# A nanobody against a bacterial DUF4926 domain-containing protein

The target was a bacterial DUF4926 domain-containing protein: MIRELELVVLTQDVPEHGLKAGDLGTVVLIHEAGTGYEVEFATLSGETLAVLTLPADSLRPAATREIAHVREVA

The starting nanobody, numbered sequentially along its chain, was: QVQLVESGGGLVRTGGSLRLSCAASGSTSSRLYFKWYRQAPGLQREWIATIVSNSVIYYASSVEGRFTGSRENEETVYLYLNNLEPEDTAVYYCEVLVLRERRSYWGQGTQVTVSS

Here is the predicted structure of the unmutated complex.
Amino acid sequence: MIRELELVVLTQDVPEHGLKAGDLGTVVLIHEAGTGYEVEFATLSGETLAVLTLPADSLRPAATREIAHVREVA
Amino acid sequence: QVQLVESGGGLVRTGGSLRLSCAASGSTSSRLYFKWYRQAPGLQREWIATIVSNSVIYYASSVEGRFTGSRENEETVYLYLNNLEPEDTAVYYCEVLVLRERRSYWGQGTQVTVSS
């Protein structure tokens, strides 16, 4: 179950925002009945790239033993 | 240690307006997300707005169009309450979500009373 302030991982690309499966975001709002989430994607320096409304099936929680990999955005 | 101070509540007549403020202090280098709630006597606390950034603000349907959030800076947000009705009478609370700590903090609340 995904909660506010949890790290989530995209399971699908979002090409219109330059995002790819595997990118990390932070949940900032849970939409009614958990059908979707508002997710902020930001650079490591803190610049917001996008805040998106995403369906639940396009996200998964980051696992407790996962190590993030970095990707430079264009 | 994040501390929140809400202010701006008061007594107004139906149709009046108020500006609530919420200021967070003690946060360093963490992204902050602000939420507004209200609790009328005898009712459950109701979410009313989430302020992610200056341009990304979400509202509950019960207040959309009448209440407007804004973000002055990384630590301070406002909630403009317009066209107030007696049903808007409640204690208004601010919650700040602190990303780096993965937790939230609450203010003490500010009373809004709308007289007919």

Every structure and outcome here came from prediction, and none from measurement.

## CDR1, CDR2 and the CDR3 loop

The first mutant, p.Tyr33Arg + p.Arg102Ile, yielded a looser predicted binder than the start. The binder's Tyr33 had rested against target Val28 and hydrogen-bonded to Glu40, while its Arg102 lay against target Leu7. The mutant could not be placed reliably on the target, and neither swap could be blamed alone.

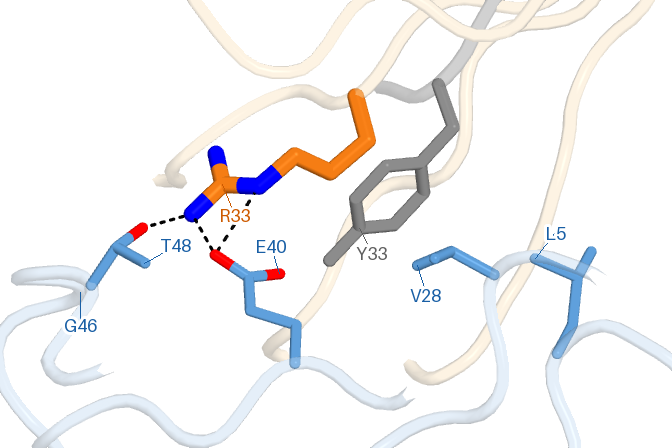
The p.Tyr33Arg swap, with the old side chain gray, the new one orange, and target residues including Val28 and Glu40 blue. The close-ups each come from a single predicted structure, whose polar contacts are dashed; the text counts only contacts that most of the models share.

The p.Val56Gln variant was a stronger predicted binder than the start and became the running best. Valine at this CDR2 position had made no lasting contact. Glutamine hydrogen-bonded to target Glu38 and the backbone of target Val51, probably because its longer, polar side chain could reach partners that valine could not use.

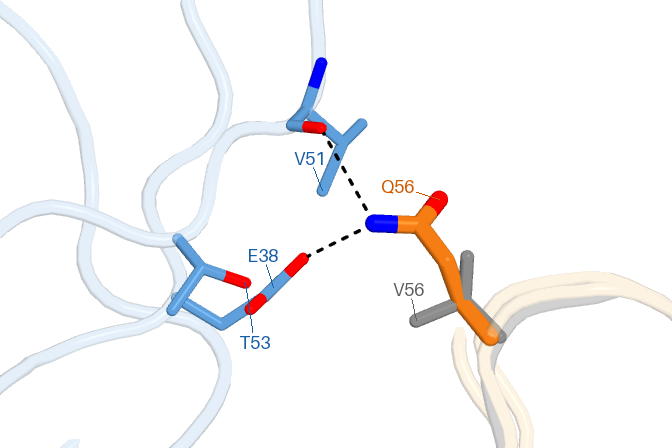
The p.Val56Gln swap near target Glu38 and Val51, with the old binder laid onto the new pose.

Introducing p.Val52Phe + p.Leu99Met raised predicted binding greatly, and both swaps were carried forward. In CDR2, valine had touched only target Val51, whereas phenylalanine also reached Val28 and Glu38. In CDR3, methionine kept leucine's contacts with target Thr26, Val28 and Glu40 but lost Leu5. The binder's Arg31 gained a salt bridge to target Glu40, although its Gln56 lost the bond to Glu38. Fuller coverage of the target's valines may have helped, but the swaps were not tested apart.

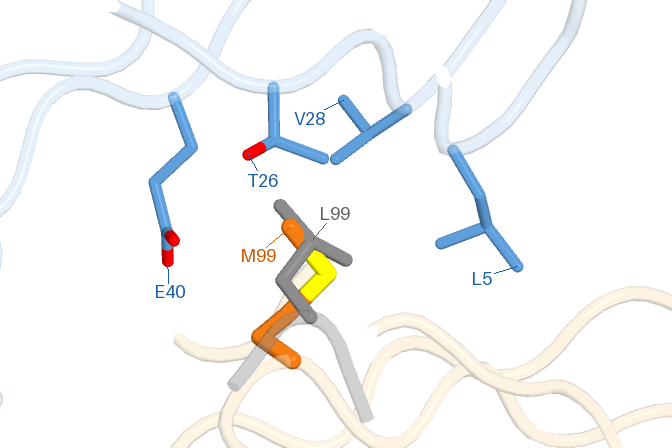
The p.Leu99Met swap among target Leu5, Thr26, Val28 and Glu40.

Applied to this new running best, p.Leu97Ser + p.Arg102Asn yielded a much looser predicted binder. In CDR3, Leu97 had covered target Glu4, Leu5 and Val28, and Arg102 had touched target Thr26 and bonded to the Leu5 backbone. Shorter side chains may have fallen short of these partners, though no dependable pose emerged to show it.

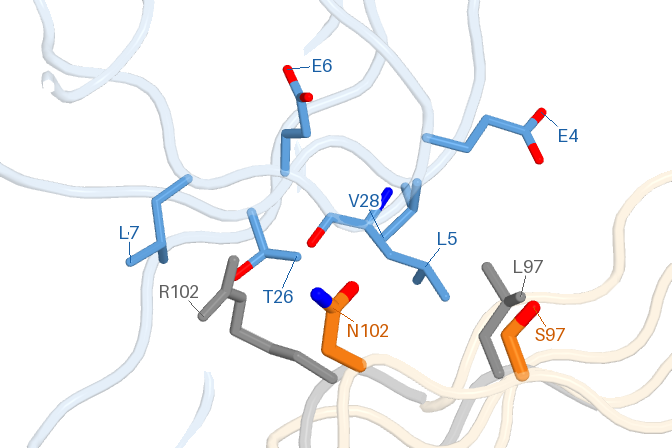
The p.Leu97Ser + p.Arg102Asn swaps with target Glu4, Leu5, Thr26 and Val28.

## Around target Glu38, Glu4 and Thr26

The p.Tyr58Lys + p.Ser104Ile mutant was a weaker predicted binder than the running best. In CDR2, lysine kept tyrosine's contacts with target Leu29, His31 and Glu38, and turned the hydrogen bond to Glu38 into a salt bridge. In CDR3, isoleucine settled against target Leu5, which serine had only grazed. Those contacts did not explain the decline, though losses elsewhere, such as binder Phe52 leaving target Val28, might have contributed.

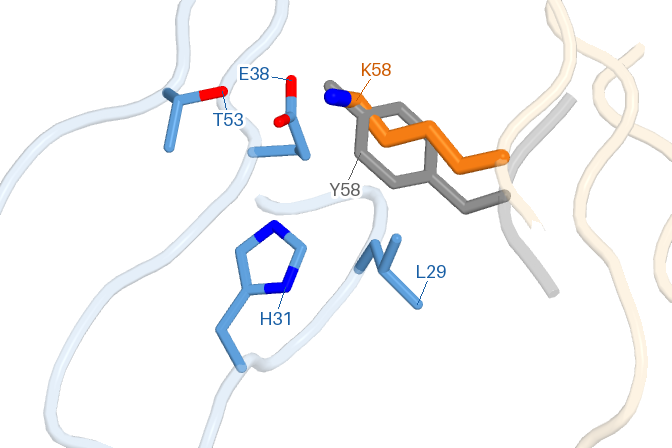
The p.Tyr58Lys swap beside target Leu29, His31 and Glu38.

Introducing p.Lys35Tyr + p.Tyr58Ser lowered predicted binding. In CDR1, position 35 exchanged its salt bridge with target Glu4 for contact with Val28 and a bond to that residue's backbone. The binder's Ser58 merely brushed target Leu29 and His31 and missed Glu38. Losing either the charge pair or the broad ring at 58 could have been responsible.

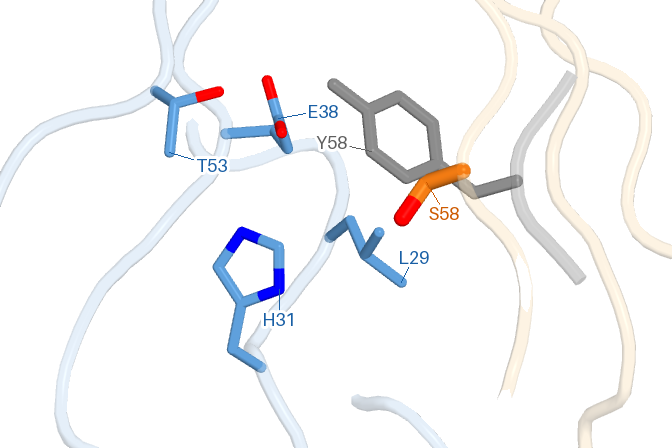
The p.Tyr58Ser swap beside target Leu29, His31 and Glu38.

Applied alone, p.Arg102Tyr yielded a looser predicted binder. Tyrosine kept the contact with target Thr26 and added Leu7, but arginine's hydrogen bond to the target's Leu5 backbone disappeared. That suggested that extra packing was no substitute for a long, positively charged hydrogen-bond donor.

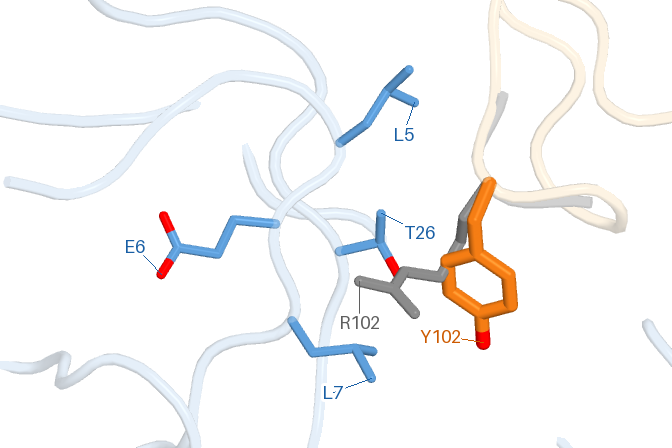
The p.Arg102Tyr swap near target Leu5, Leu7 and Thr26.

## The strands bearing target Val28, Glu40 and Val51

The p.Phe52Ile + p.Met99Ile variant was about level with the running best in predicted binding and was not kept. The binder's Ile52 held only target Val51, and its Ile99 kept target Thr26 and Glu40 but lost Val28. Meanwhile, binder Gln56 regained its bond to target Glu38, perhaps offsetting the thinner packing.

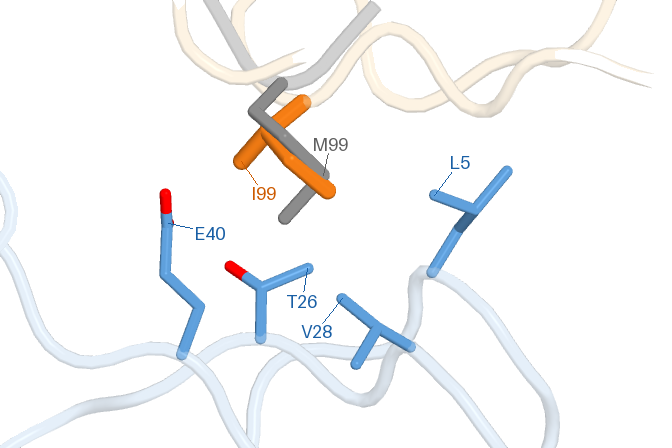
The p.Met99Ile swap among target Thr26, Val28 and Glu40.

Introducing p.Met99His + p.Arg103Tyr sharply lowered predicted binding. Histidine hydrogen-bonded to target Thr26 but gave up methionine's contacts with Val28 and Glu40. Binder position 103 only skimmed target Leu5 with either side chain. A rigid, polar ring at 99 was therefore the likelier cause, although this pair could not prove it.

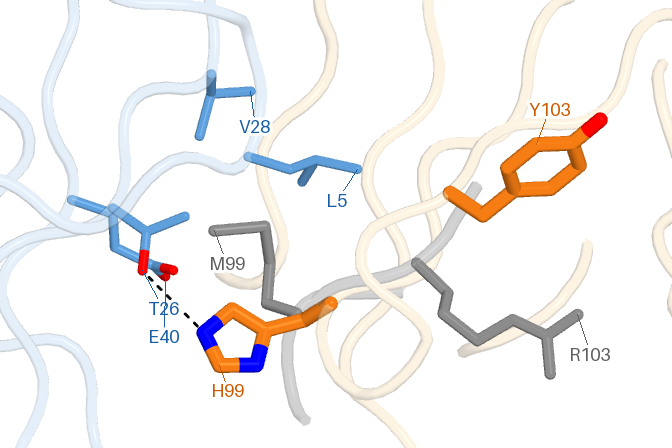
The p.Met99His + p.Arg103Tyr swaps with target Leu5, Thr26, Val28 and Glu40.

The swap p.Phe52Lys yielded a looser binder in the prediction. Lysine retained target Val51, lost Val28 and Glu38, and formed no salt bridge despite the nearby acid. A charged group was probably a poor match for the target's nonpolar valines.

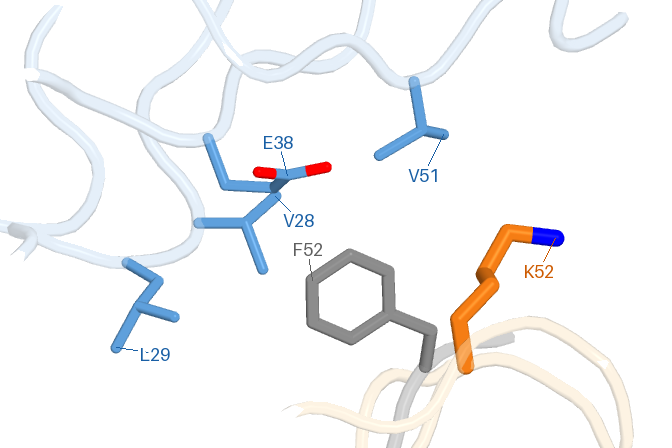
The p.Phe52Lys swap near target Val28, Glu38 and Val51.

The p.Phe52Ile + p.Leu97Asn mutant was a stronger predicted binder and became the running best. Isoleucine kept target Val28 and Val51 while releasing Glu38, and asparagine kept only target Leu5, releasing Glu4 and Val28. The gains appeared nearby: binder Lys35 bonded to the target's Val28 backbone, and binder Gln56 to target Glu38 and the Val51 backbone. Smaller side chains may have let these neighbours settle, but neither swap could take sole credit.

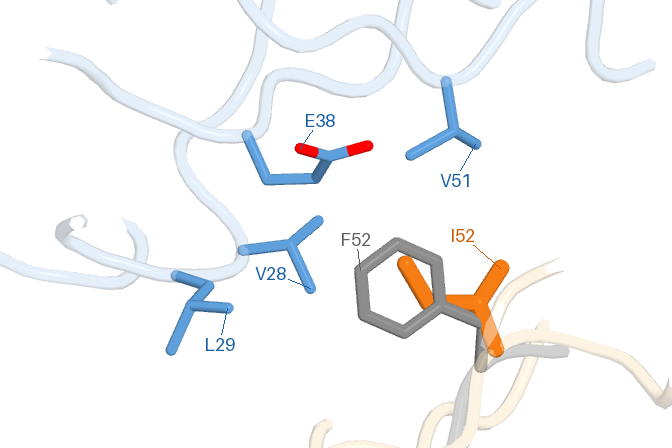
The p.Phe52Ile swap near target Val28, Glu38 and Val51.

## CDR3 at target Leu5, and CDR1 at target Glu40

Introducing p.Arg102Asp into that design lowered predicted binding steeply and left no trustworthy pose. Arginine had lain along target Leu7 and Thr26 while bonding to the Leu5 backbone. Aspartate's short side chain could not donate that bond, and its negative charge was plausibly unwelcome near target Glu4 and Glu6.

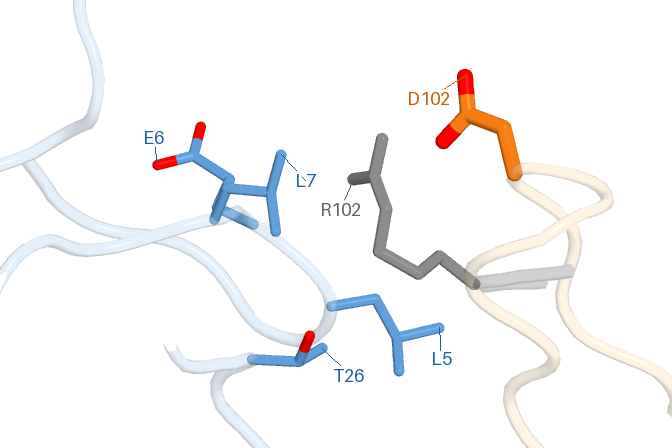
The p.Arg102Asp variant laid onto the earlier design's pose, with target Leu5, Glu6, Leu7 and Thr26.

Applied to the running best, p.Asn97Tyr yielded a far looser predicted binder. Asparagine had sat against target Leu5, whereas the tyrosine mutant found no convincing placement. Since leucine had also fitted here, the aromatic ring may simply have been too bulky.

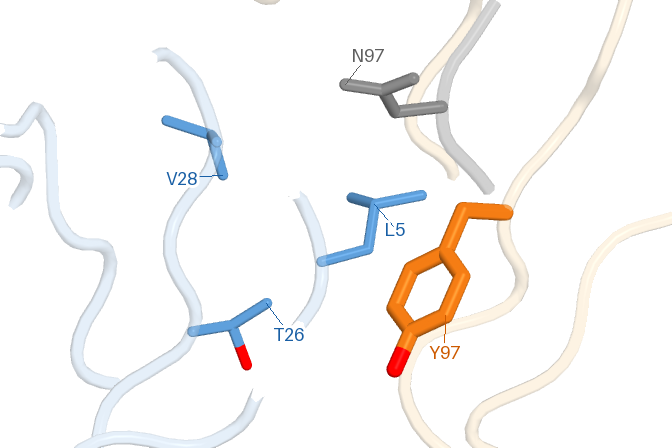
The p.Asn97Tyr swap beside target Leu5, Thr26 and Val28.

The p.Tyr33Leu variant was a much weaker predicted binder than the running best. Leucine still touched target Val28 but lost both the packing and the hydrogen bond with Glu40. This single CDR1 swap suggested that nonpolar contact was not enough, and that tyrosine's reach and hydroxyl mattered.

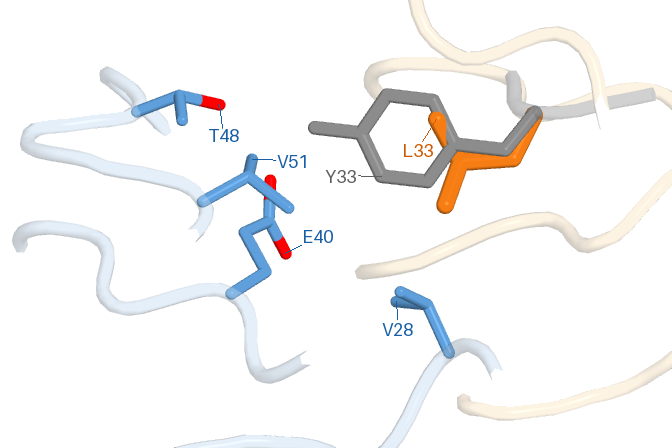
The p.Tyr33Leu swap beside target Val28 and Glu40.

Introducing p.Asn97Arg + p.Arg102Thr greatly lowered predicted binding. Both original residues had engaged target Leu5, with Arg102 also reaching target Leu7 and Thr26. Arginine may have crowded position 97, or threonine may have been too short at 102, but the modelled complex was too uncertain to say.

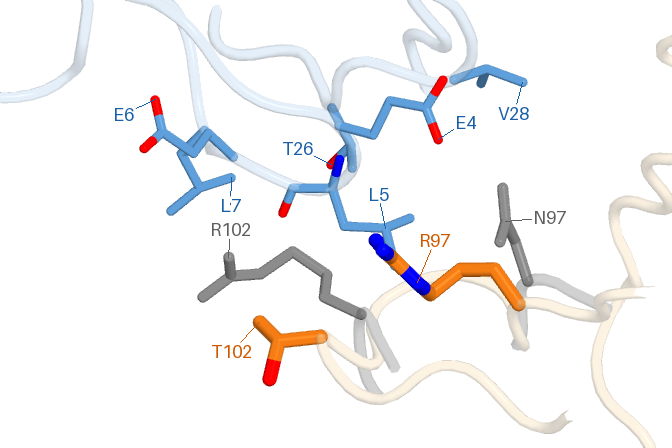
The p.Asn97Arg + p.Arg102Thr variant laid onto the earlier design's pose, with target Leu5, Leu7, Thr26 and Val28.

## The target's acidic Glu38 and Glu4

The pair p.Tyr58Phe + p.Asn97Leu yielded a binder predicted to be roughly equivalent to the running best, which stayed in place. Phenylalanine preserved the contacts with target Leu29, His31 and Glu38 without the hydrogen bond, and leucine regained target Glu4 and Val28. Either both swaps mattered little or their effects cancelled.

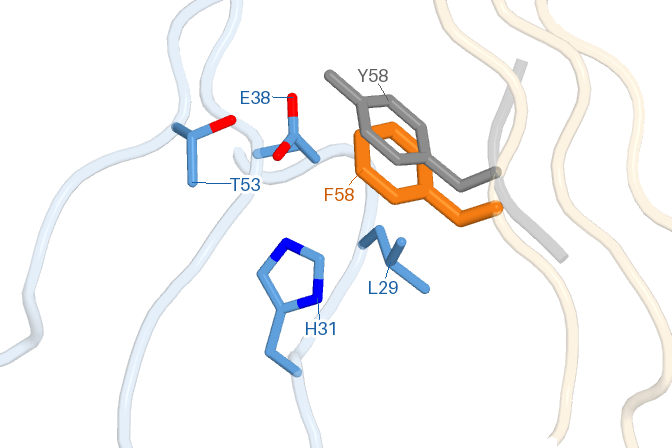
The p.Tyr58Phe swap beside target Leu29, His31 and Glu38.

The p.Gln56Leu + p.Glu95Lys mutant was a weaker predicted binder than the running best. In CDR3, Glu95 had held a negative charge close to target Glu4, and lysine made a salt bridge there instead. However, the binder's Leu56 scarcely reached target Glu38 and lost glutamine's bonds to it and to the Val51 backbone. That loss seemed to outweigh any benefit from the charge reversal.

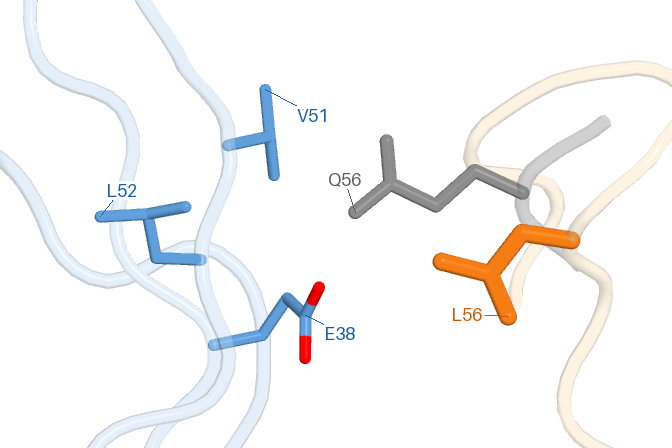
The p.Gln56Leu swap near target Glu38, Val51 and Leu52.

## The whole interface

The overall best differed from the start by p.Val52Ile + p.Val56Gln + p.Leu97Asn + p.Leu99Met. It was predicted to bind far better, with a confidently modelled interface.

Its sequence was: QVQLVESGGGLVRTGGSLRLSCAASGSTSSRLYFKWYRQAPGLQREWIATIISNSQIYYASSVEGRFTGSRENEETVYLYLNNLEPEDTAVYYCEVNVMRERRSYWGQGTQVTVSS

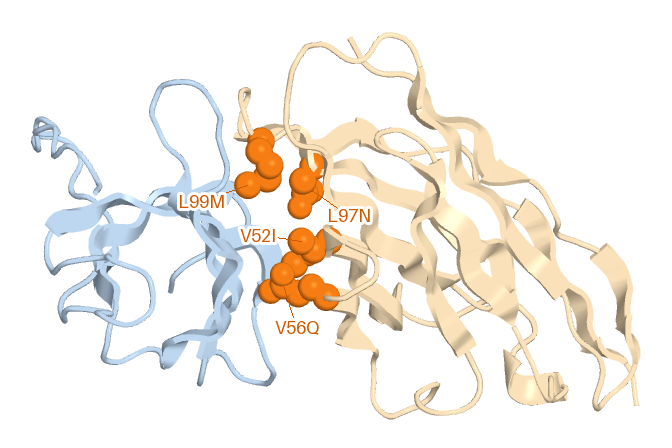
The final complex, with the target pale blue, the binder pale orange, and side chains that differ from the start as orange spheres.

So what did this target want from a binder? The predictions favored nonpolar cover for its exposed leucines and valines, together with polar partners for its glutamates and backbone. In CDR1, that meant Tyr33 spanning target Val28 and Glu40, while the binder's Arg31 and Lys35 paired with target Glu40 and Glu4, respectively. Framework Trp47 covered target Leu29.

In CDR2, they favored a hydrophobic isoleucine or phenylalanine at 52, a hydrogen-bonding glutamine at 56, and an aromatic ring at 58. In CDR3, they favored a medium-sized asparagine or leucine at 97, a nonpolar chain such as methionine at 99, and Arg102 reaching the target's Leu5 backbone.

The clearest things to avoid were replacing the binder's Tyr33 or Arg102, putting a bulky ring at 97, and putting lysine at 52. Acidic as this surface was, no mutant that introduced a lysine or arginine improved predicted binding, even when it made a new salt bridge.